# Shaping a nanobody against the sulfurtransferase TusA

The target, TusA from Hyphomicrobiales: MTDETALDLDLSGLKCPLPVLRTAKALRGLPEGARLRVSCTDPMAAIDIPNLVRETGDRLDATERDGPLLRFTIRRGGAGPDPAG

The starting nanobody: QVQLVESGGGLVQTGDSLRLSCAASGRTSRLRAMGWFRQAPGKERELVAAILLRLGLTYYADFAKGRFTISRDNAKNMLYLRMSSLKPEDTAVYYCAAIEAWYFEEDPSEWDYWGQGTQVTVSS

Predicted complex (target, then binder):
């Protein structure tokens, strides 16, 4: 089965909290089942992006590291961007 | 649904410090970020600082870095802005704001809830 909505988001050079803010904005604009691949160079992203994804209810499919480069593959979940608080 | 009430403004002198407070009430459990904006006479409202409530991440405008500190007391539903080394150009009405989205923008129209504002005046 192909999931044909996929977005690559290059956040290299951005520092905390911008990688989180941009990732959250991108996820909100994606339909359920879409994939978002995020590239970051801020080492805090290794903590912040997984924490964001857990809070939004989306799925973190992969984390890759190549030197200072971090890449996250995130699948947009069905919980939606406005979970009841 | 959410009410925000600022306090702590006033007249101070260049170099002084001041702490603004914002009390949040109502259905606050859906809030994801809170922040402070300011608006000087004849200027556009601008973001000063913000905090992502659950993640604890903070953002500061360039003019605020090193001088202002945003913080929150979760038990009291209070947001604070401690301003130090105040300058006349910091004179403005300061607004507390909140949003239910997991992200925020510098554009005031993206924010869901607003307080009435508190005046800060910094004299030479």
């Amino acid at each position: 089965m192909t999931d044909e909505t996929a977005l690559d988001l290059d956040l290299s050079g951005l520092k905390c909290p911008l990688p989180v803010l941009r990732t959250a904005k991108a996820l909100r604009g994606l339909p359920e089942g879409a994939r978002l691949r995020v590239s970051c160079t801020d080492p805090m992203a290794a903590i912040d992006i997984p924490n964001l994804v857990r809070e939004t209810g989306d799925r973190l499919d992969a984390t890759e590291r190549d030197g200072p480069l971090l890449r996250f593959t995130i699948r947009r979940g069905g919980a939606g961007p406005d979970p009841a608080g | 649904q959410v009410q925000l009430v600022e306090s702590g403004g006033g007249l101070v002198q260049t170099g002084d410090s001041l702490r603004l407070s914002c009390a949040a009430s109502g259905r606050t459990s859906r809030l994801r970020a809170m922040g402070w904006f300011r608006q000087a006479p004849g200027k556009e409202r601008e973001l000063v600082a913000a905090i992502l409530l659950r993640l604890g991440l903070t953002y500061y405008a360039d003019f605020a870095k090193g001088r202002f500190t945003i913080s929150r007391d979760n038990a009291k539903n209070m947001l604070y802005l401690r301003m130090s080394s105040l300058k006349p150009e910091d004179t403005a009405v300061y607004y507390c704001a909140a949003i239910e989205a997991w992200y925020f923008e510098e554009d005031p129209s993206e924010w869901d809830y607003w307080g009435q504002g508190t005046q800060v005046t910094v004299s030479s």

The site on TusA spans helical residues V20, L21, A24, K25, R28, D48, N51, L52, E55 and T56, with loop residues C16 and P17. The nanobody meets it with its CDR2 and CDR3 loops. Numbering is sequential along each chain, not an antibody scheme.

Every structure and outcome here is computed, not measured in an assay. Each design makes replacements in the running best, initially the starting nanobody.

## 1. F104Y

Problem: In the binder's CDR3, F104 rests against target L21. Tell me if F104Y compromises binding.

Solution: Yes, predicted binding is compromised, so we keep F104. Tyrosine still meets target L21, and the contacts don't explain the decline. Perhaps its hydroxyl is awkward in nonpolar surroundings.

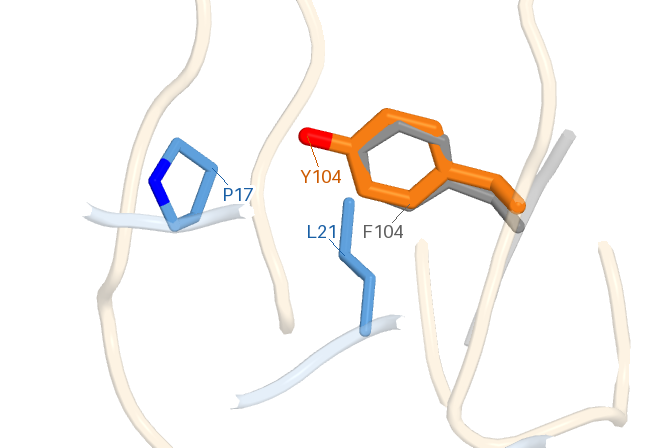
F104Y beside target P17 and L21, with the old side chain gray, the new one orange and the target's residues blue. These views use one predicted model apiece and draw its polar contacts as dashes; the text goes by what most predictions agree on, which may be fewer bonds.

## 2. R32G and L55E

Problem: Binder R32, in CDR1, has no steady partner on TusA, while L55, in CDR2, touches target N51 and L52. Do R32G and L55E cost us anything in binding?

Solution: Yes, much of the predicted binding is lost, and we discard both. The nanobody can no longer be placed reliably. A charge beside target L52 is probably costly, though glycine could also loosen CDR1.

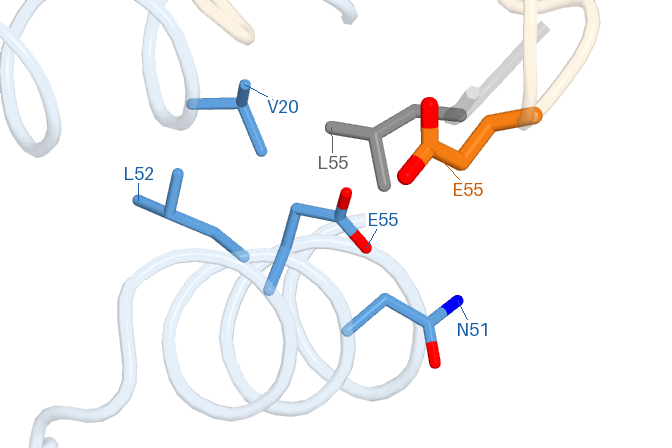
L55E with target V20, N51, L52 and E55.

## 3. E100T and Y103F

Problem: In CDR3, E100 makes no steady target contact, while Y103 lies against target L21, A24, K25 and R28. True or false: with E100T and Y103F, the nanobody no longer binds as well as the running best.

Solution: False; it is predicted to bind better, and both replacements carry forward. F103 keeps the same partners, and T100 gains none. Phenylalanine may better suit a patch formed by leucine, alanine and the hydrocarbon stems of lysine and arginine, but removing the charge at binder position 100 could matter too.

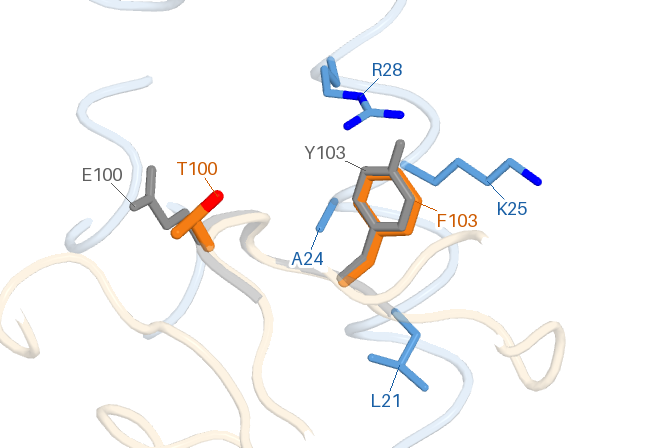
Y103F and E100T with target L21, A24, K25 and R28.

## 4. L57T and E105D

Problem: CDR2's L57 touches target C16, P17, V20 and D48, and CDR3's E105 forms a salt bridge with target K25. Tell me if L57T with E105D compromises binding.

Solution: Yes, modelled binding suffers badly, and neither stays. The nanobody sits differently, with T57 against target N51 and D105 still bridging to target K25. Small, polar threonine probably cannot fill leucine's place, though the shorter aspartate may also pull the binder around.

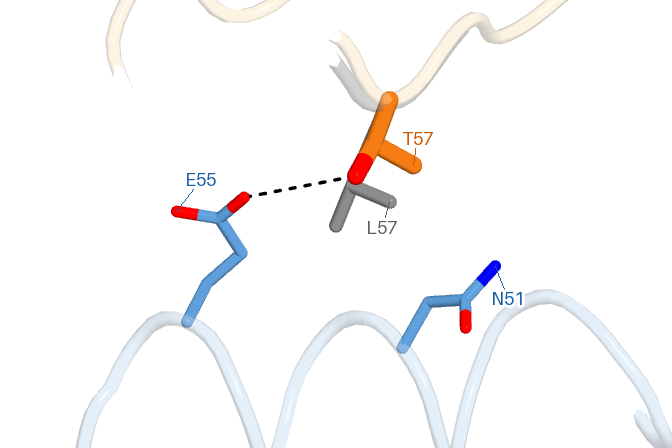
L57T with target N51 and E55, the old binder laid onto the new pose.

## 5. F104L

Problem: Return to binder F104, against target L21. Does F104L cost us anything in binding?

Solution: Yes, predicted binding falls steeply, so phenylalanine remains. No trustworthy arrangement of the complex emerges. Since leucine is also hydrophobic, greasiness alone seems insufficient. Together with the tyrosine result, this suggests a preference for a broad, flat ring without a polar tip.

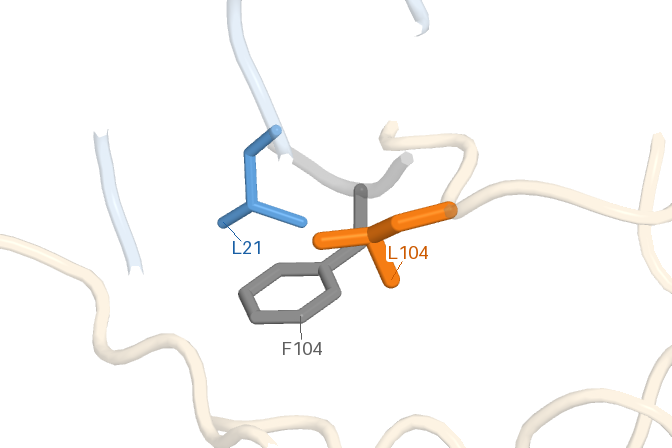
F104L beside target L21.

## 6. L52Y and F103W

Problem: The binder's own L52, in CDR2, touches target L21, and its F103 covers target L21, A24, K25 and R28. True or false: with L52Y and F103W, binding falls short of the running best.

Solution: True, it is predicted to bind far less well, and we drop both. Its position on TusA becomes uncertain. Both replacements add bulk around target L21, so crowding is plausible, but we cannot blame either alone.

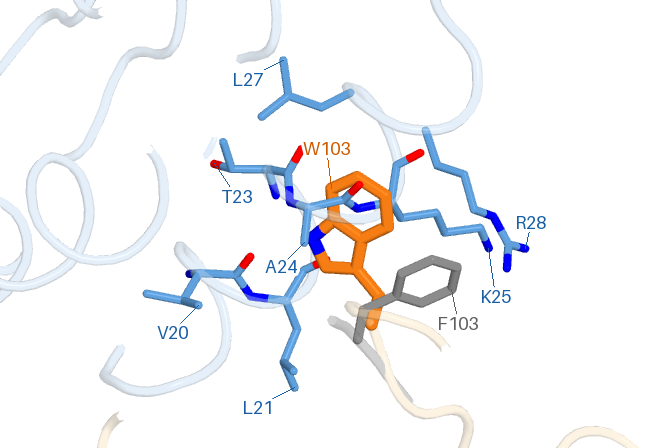
F103W laid onto the earlier design's pose, near target L21, A24, K25 and R28.

## 7. A33T

Problem: A33, in CDR1, has no lasting contact with the target. Tell me if A33T compromises binding.

Solution: It doesn't; it strengthens predicted binding and joins the running best. T33 has no steady target partner either. Elsewhere, binder R32 gains a salt bridge with target D82, while binder L57 loses target C16 and binder Y59 eases away from target P17. The effect appears indirect, perhaps through loop positioning, and the contacts don't settle its cause.

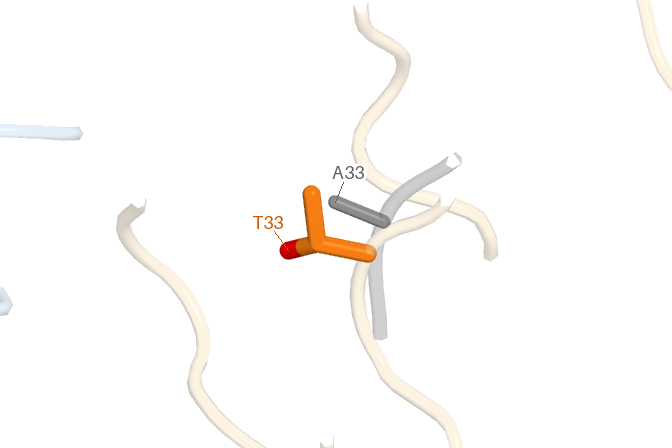
A33T, with no target residue close enough to be drawn.

## 8. L52Y, R54K and W102H

Problem: Binder L52 touches target L21, CDR2's R54 forms a salt bridge with target E55, and CDR3's W102 lies against target L52 and E55. Do L52Y, R54K and W102H cost us anything in binding?

Solution: Yes, the computed loss is large, and none is kept. The complex is too uncertain to read contacts from. Histidine offers less surface than tryptophan, and L52Y now appears in a second poor design, but neither suspect is tested alone.

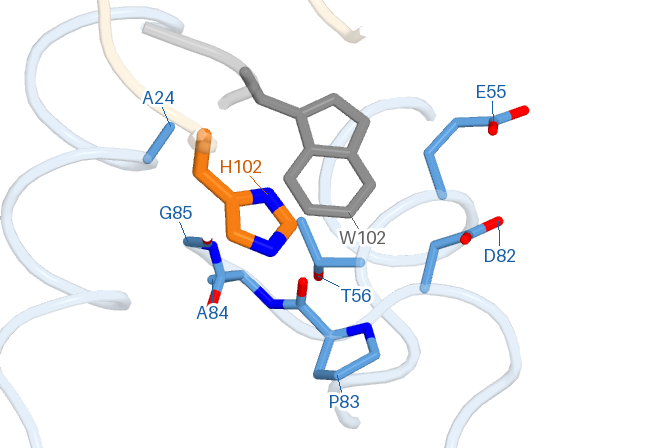
W102H laid onto the earlier design's pose, near target A24, E55, T56 and D82.

## 9. E106D

Problem: E106, in CDR3, has no steady hold on TusA. True or false: with E106D, the nanobody no longer binds as well as the running best.

Solution: False; it is predicted to bind about as well, and the running best keeps E106. Aspartate finds no target partner either. Shortening a side chain outside the interface while preserving its charge probably disturbs little.

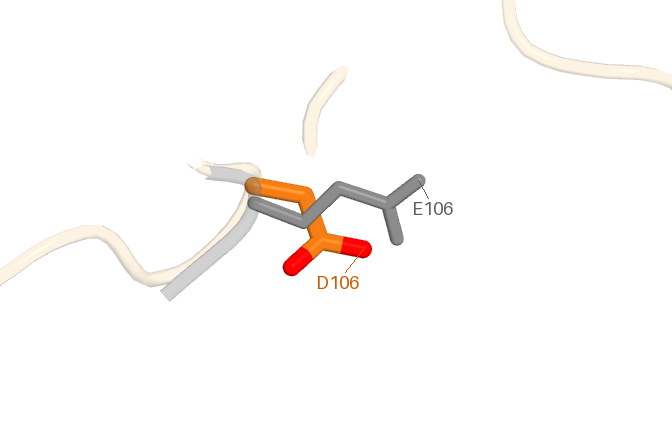
E106D, with no target residue near enough to show.

## 10. A101Y and F104V

Problem: In CDR3, A101 lacks a steady target contact, and F104 meets target L21. Tell me if A101Y with F104V compromises binding.

Solution: Yes, predicted binding is severely compromised, so both are set aside. Y101 reaches target R28, and V104 still touches target L21, but the nanobody shifts. Its Y59 picks up target L21, while its R32 loses target D82 and its L57 loses target D48. Losing the ring at 104 is a likely cause, given F104L, though the bulky Y101 may contribute.

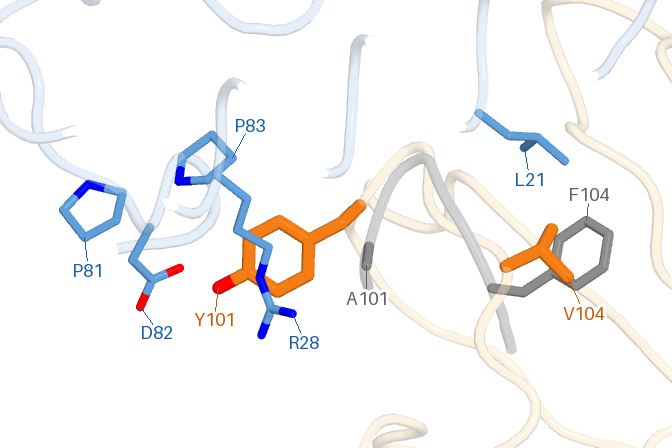
A101Y and F104V with target L21, R28 and D82.

## 11. R54Y, W102F and F103L

Problem: Binder R54 pairs with target E55, binder W102 touches target L52 and E55, and binder F103 covers target L21, A24, K25 and R28. Do R54Y, W102F and F103L cost us anything in binding?

Solution: Yes, expected binding drops sharply, and the running best stands. No dependable placement is found. Shrinking neighboring aromatic residues may leave gaps in the interface, while tyrosine removes a positive charge beside target E55.

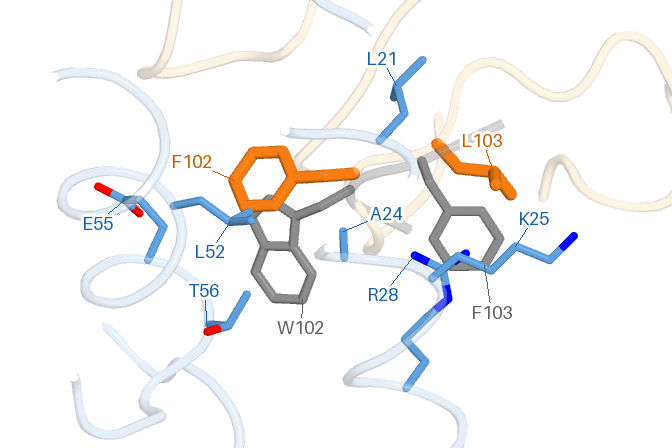
W102F and F103L with target L21, A24, K25, R28, L52 and E55.

## 12. F103N and E105D

Problem: Binder F103 occupies that same patch, where binder E105 pairs with target K25. True or false: with F103N and E105D, binding falls short of the running best.

Solution: True, modelled binding is much weaker, and we keep neither. How the proteins meet is left unresolved. Small, polar asparagine is probably a poor substitute for the ring, although E105D, also present in design 4, may share the blame.

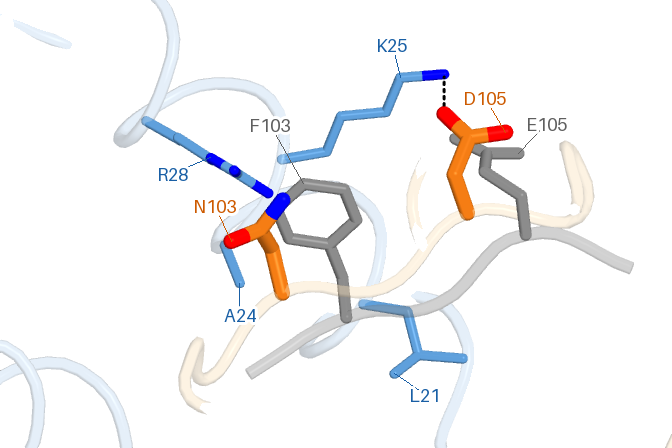
F103N and E105D with target L21, A24, K25 and R28.

## 13. L57F, Y59F and E105A

Problem: In CDR2, L57 touches target P17, V20 and D48, while Y59 only grazes target P17. Binder E105 pairs with target K25. Tell me if L57F, Y59F and E105A compromise binding.

Solution: Yes, predicted binding is greatly reduced, and all are dropped. The nanobody has no convincing placement. Alanine cannot form a salt bridge, and a rigid ring may fit poorly where leucine sits, but these effects cannot be separated from that of Y59F.

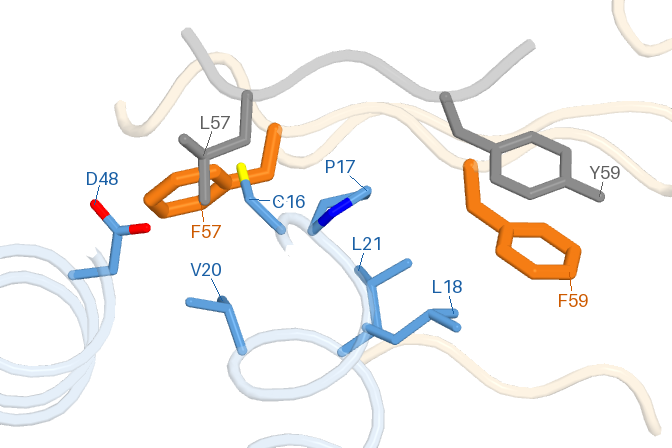
L57F and Y59F with target C16, P17, V20, L21 and D48.

## 14. R32Q, R54K and L55F

Problem: Binder R32 and R54 form salt bridges with target D82 and E55 respectively, and binder L55 touches target N51 and L52. Do R32Q, R54K and L55F cost us anything in binding?

Solution: Yes, the predicted cost is heavy, and none carries forward. The new contacts cannot be read reliably. Phenylalanine may be too bulky for position 55, or disturbing the salt bridges may hurt. This design cannot tell us which.

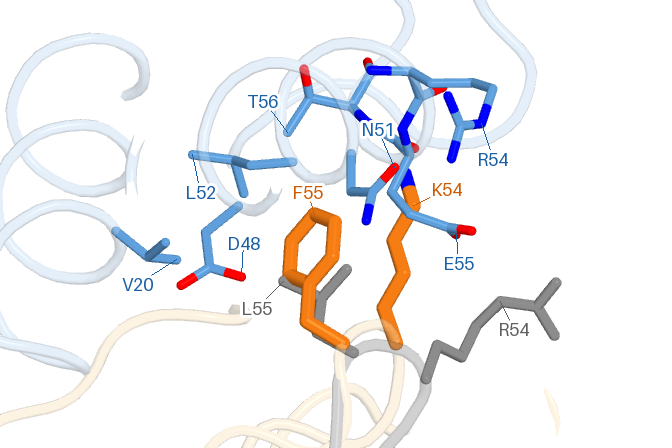
L55F and R54K laid onto the earlier design's pose, near target N51, L52 and E55.

## 15. R32K, R54K and I99V

Problem: Binder R32 and R54 still pair with target D82 and E55, while CDR3's I99 has no steady target contact. True or false: with R32K, R54K and I99V, the nanobody no longer binds as well as the running best.

Solution: False; it is predicted to bind better and becomes the running best. K32 lets go of target D82, K54 touches target E55 without a salt bridge, and binder L57 loses target P17. These losses don't explain the gain, and no single replacement earns the credit. They do suggest that both bridges are dispensable, making L55F a likelier culprit in design 14.

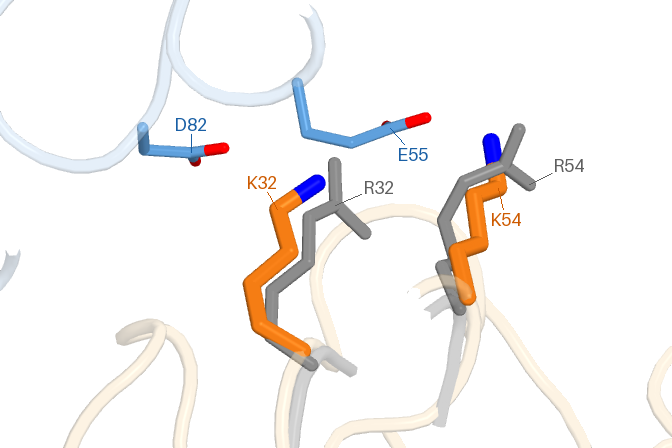
R54K and R32K with target E55 and D82.

## 16. T58Y, T100G and F103H

Problem: CDR2's T58 just brushes target P17, binder T100 has no steady partner, and binder F103 covers target L21, A24, K25 and R28. Tell me if T58Y, T100G and F103H compromise binding.

Solution: Yes, computed binding is far weaker, and we keep none. Y58 still only brushes target P17, G100 gains no partner, and binder L57 regains target P17. H103 retains only target R28. The smaller, more polar ring probably covers the patch poorly, though glycine may also loosen CDR3.

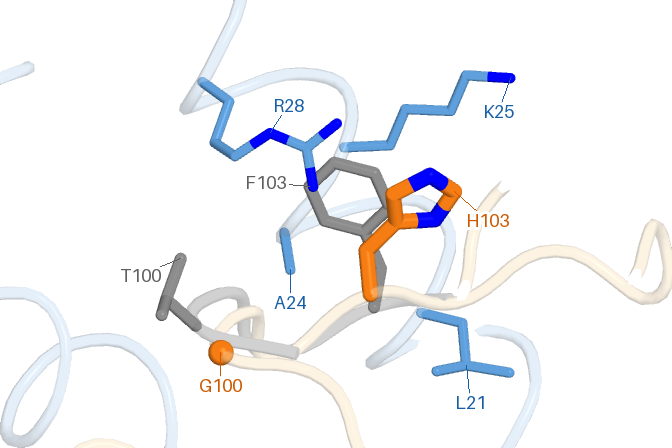
F103H and T100G with target L21, A24, K25 and R28.

## What TusA wants from a binder

Design 15 is the overall best. It carries R32K, A33T, R54K, I99V, E100T and Y103F, and is predicted to bind far better than the start, with a confidently modelled interface.

Its sequence: QVQLVESGGGLVQTGDSLRLSCAASGRTSRLKTMGWFRQAPGKERELVAAILLKLGLTYYADFAKGRFTISRDNAKNMLYLRMSSLKPEDTAVYYCAAVTAWFFEEDPSEWDYWGQGTQVTVSS

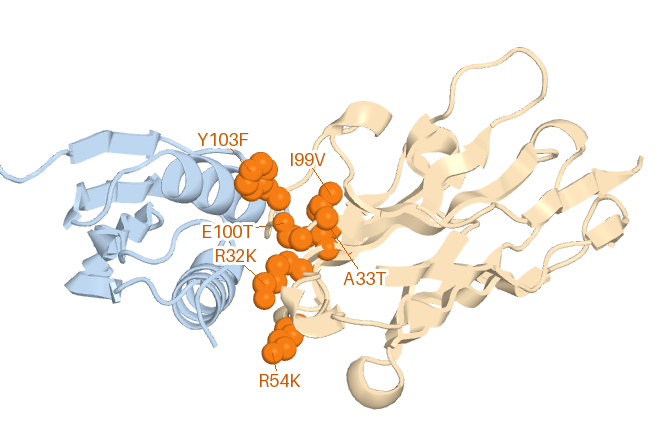
The whole final complex, with the target pale blue, the binder pale orange and side chains that differ from the start as orange spheres.

The predictions favor a close hydrophobic fit around target L21, supplied by binder L52, F103 and F104. The evidence is cleanest at 104, where phenylalanine beats both tyrosine and leucine in single replacements. Phenylalanine also looks best at 103, although every alternative comes with other changes.

Around that center, the favored designs keep binder L55 against target N51 and L52, binder L57 against target V20 and D48, and the large ring of binder W102 against target L52 and E55. Binder E105 keeps its salt bridge with target K25, while either lysine or arginine serves at binder position 54, beside target E55. These preferences rest on combined replacements and are less certain.

The predictions disfavor designs that shrink the interface aromatics or exchange its leucines for polar residues or bulky rings. They leave more room for modest changes beside the interface, such as threonine at binder position 33.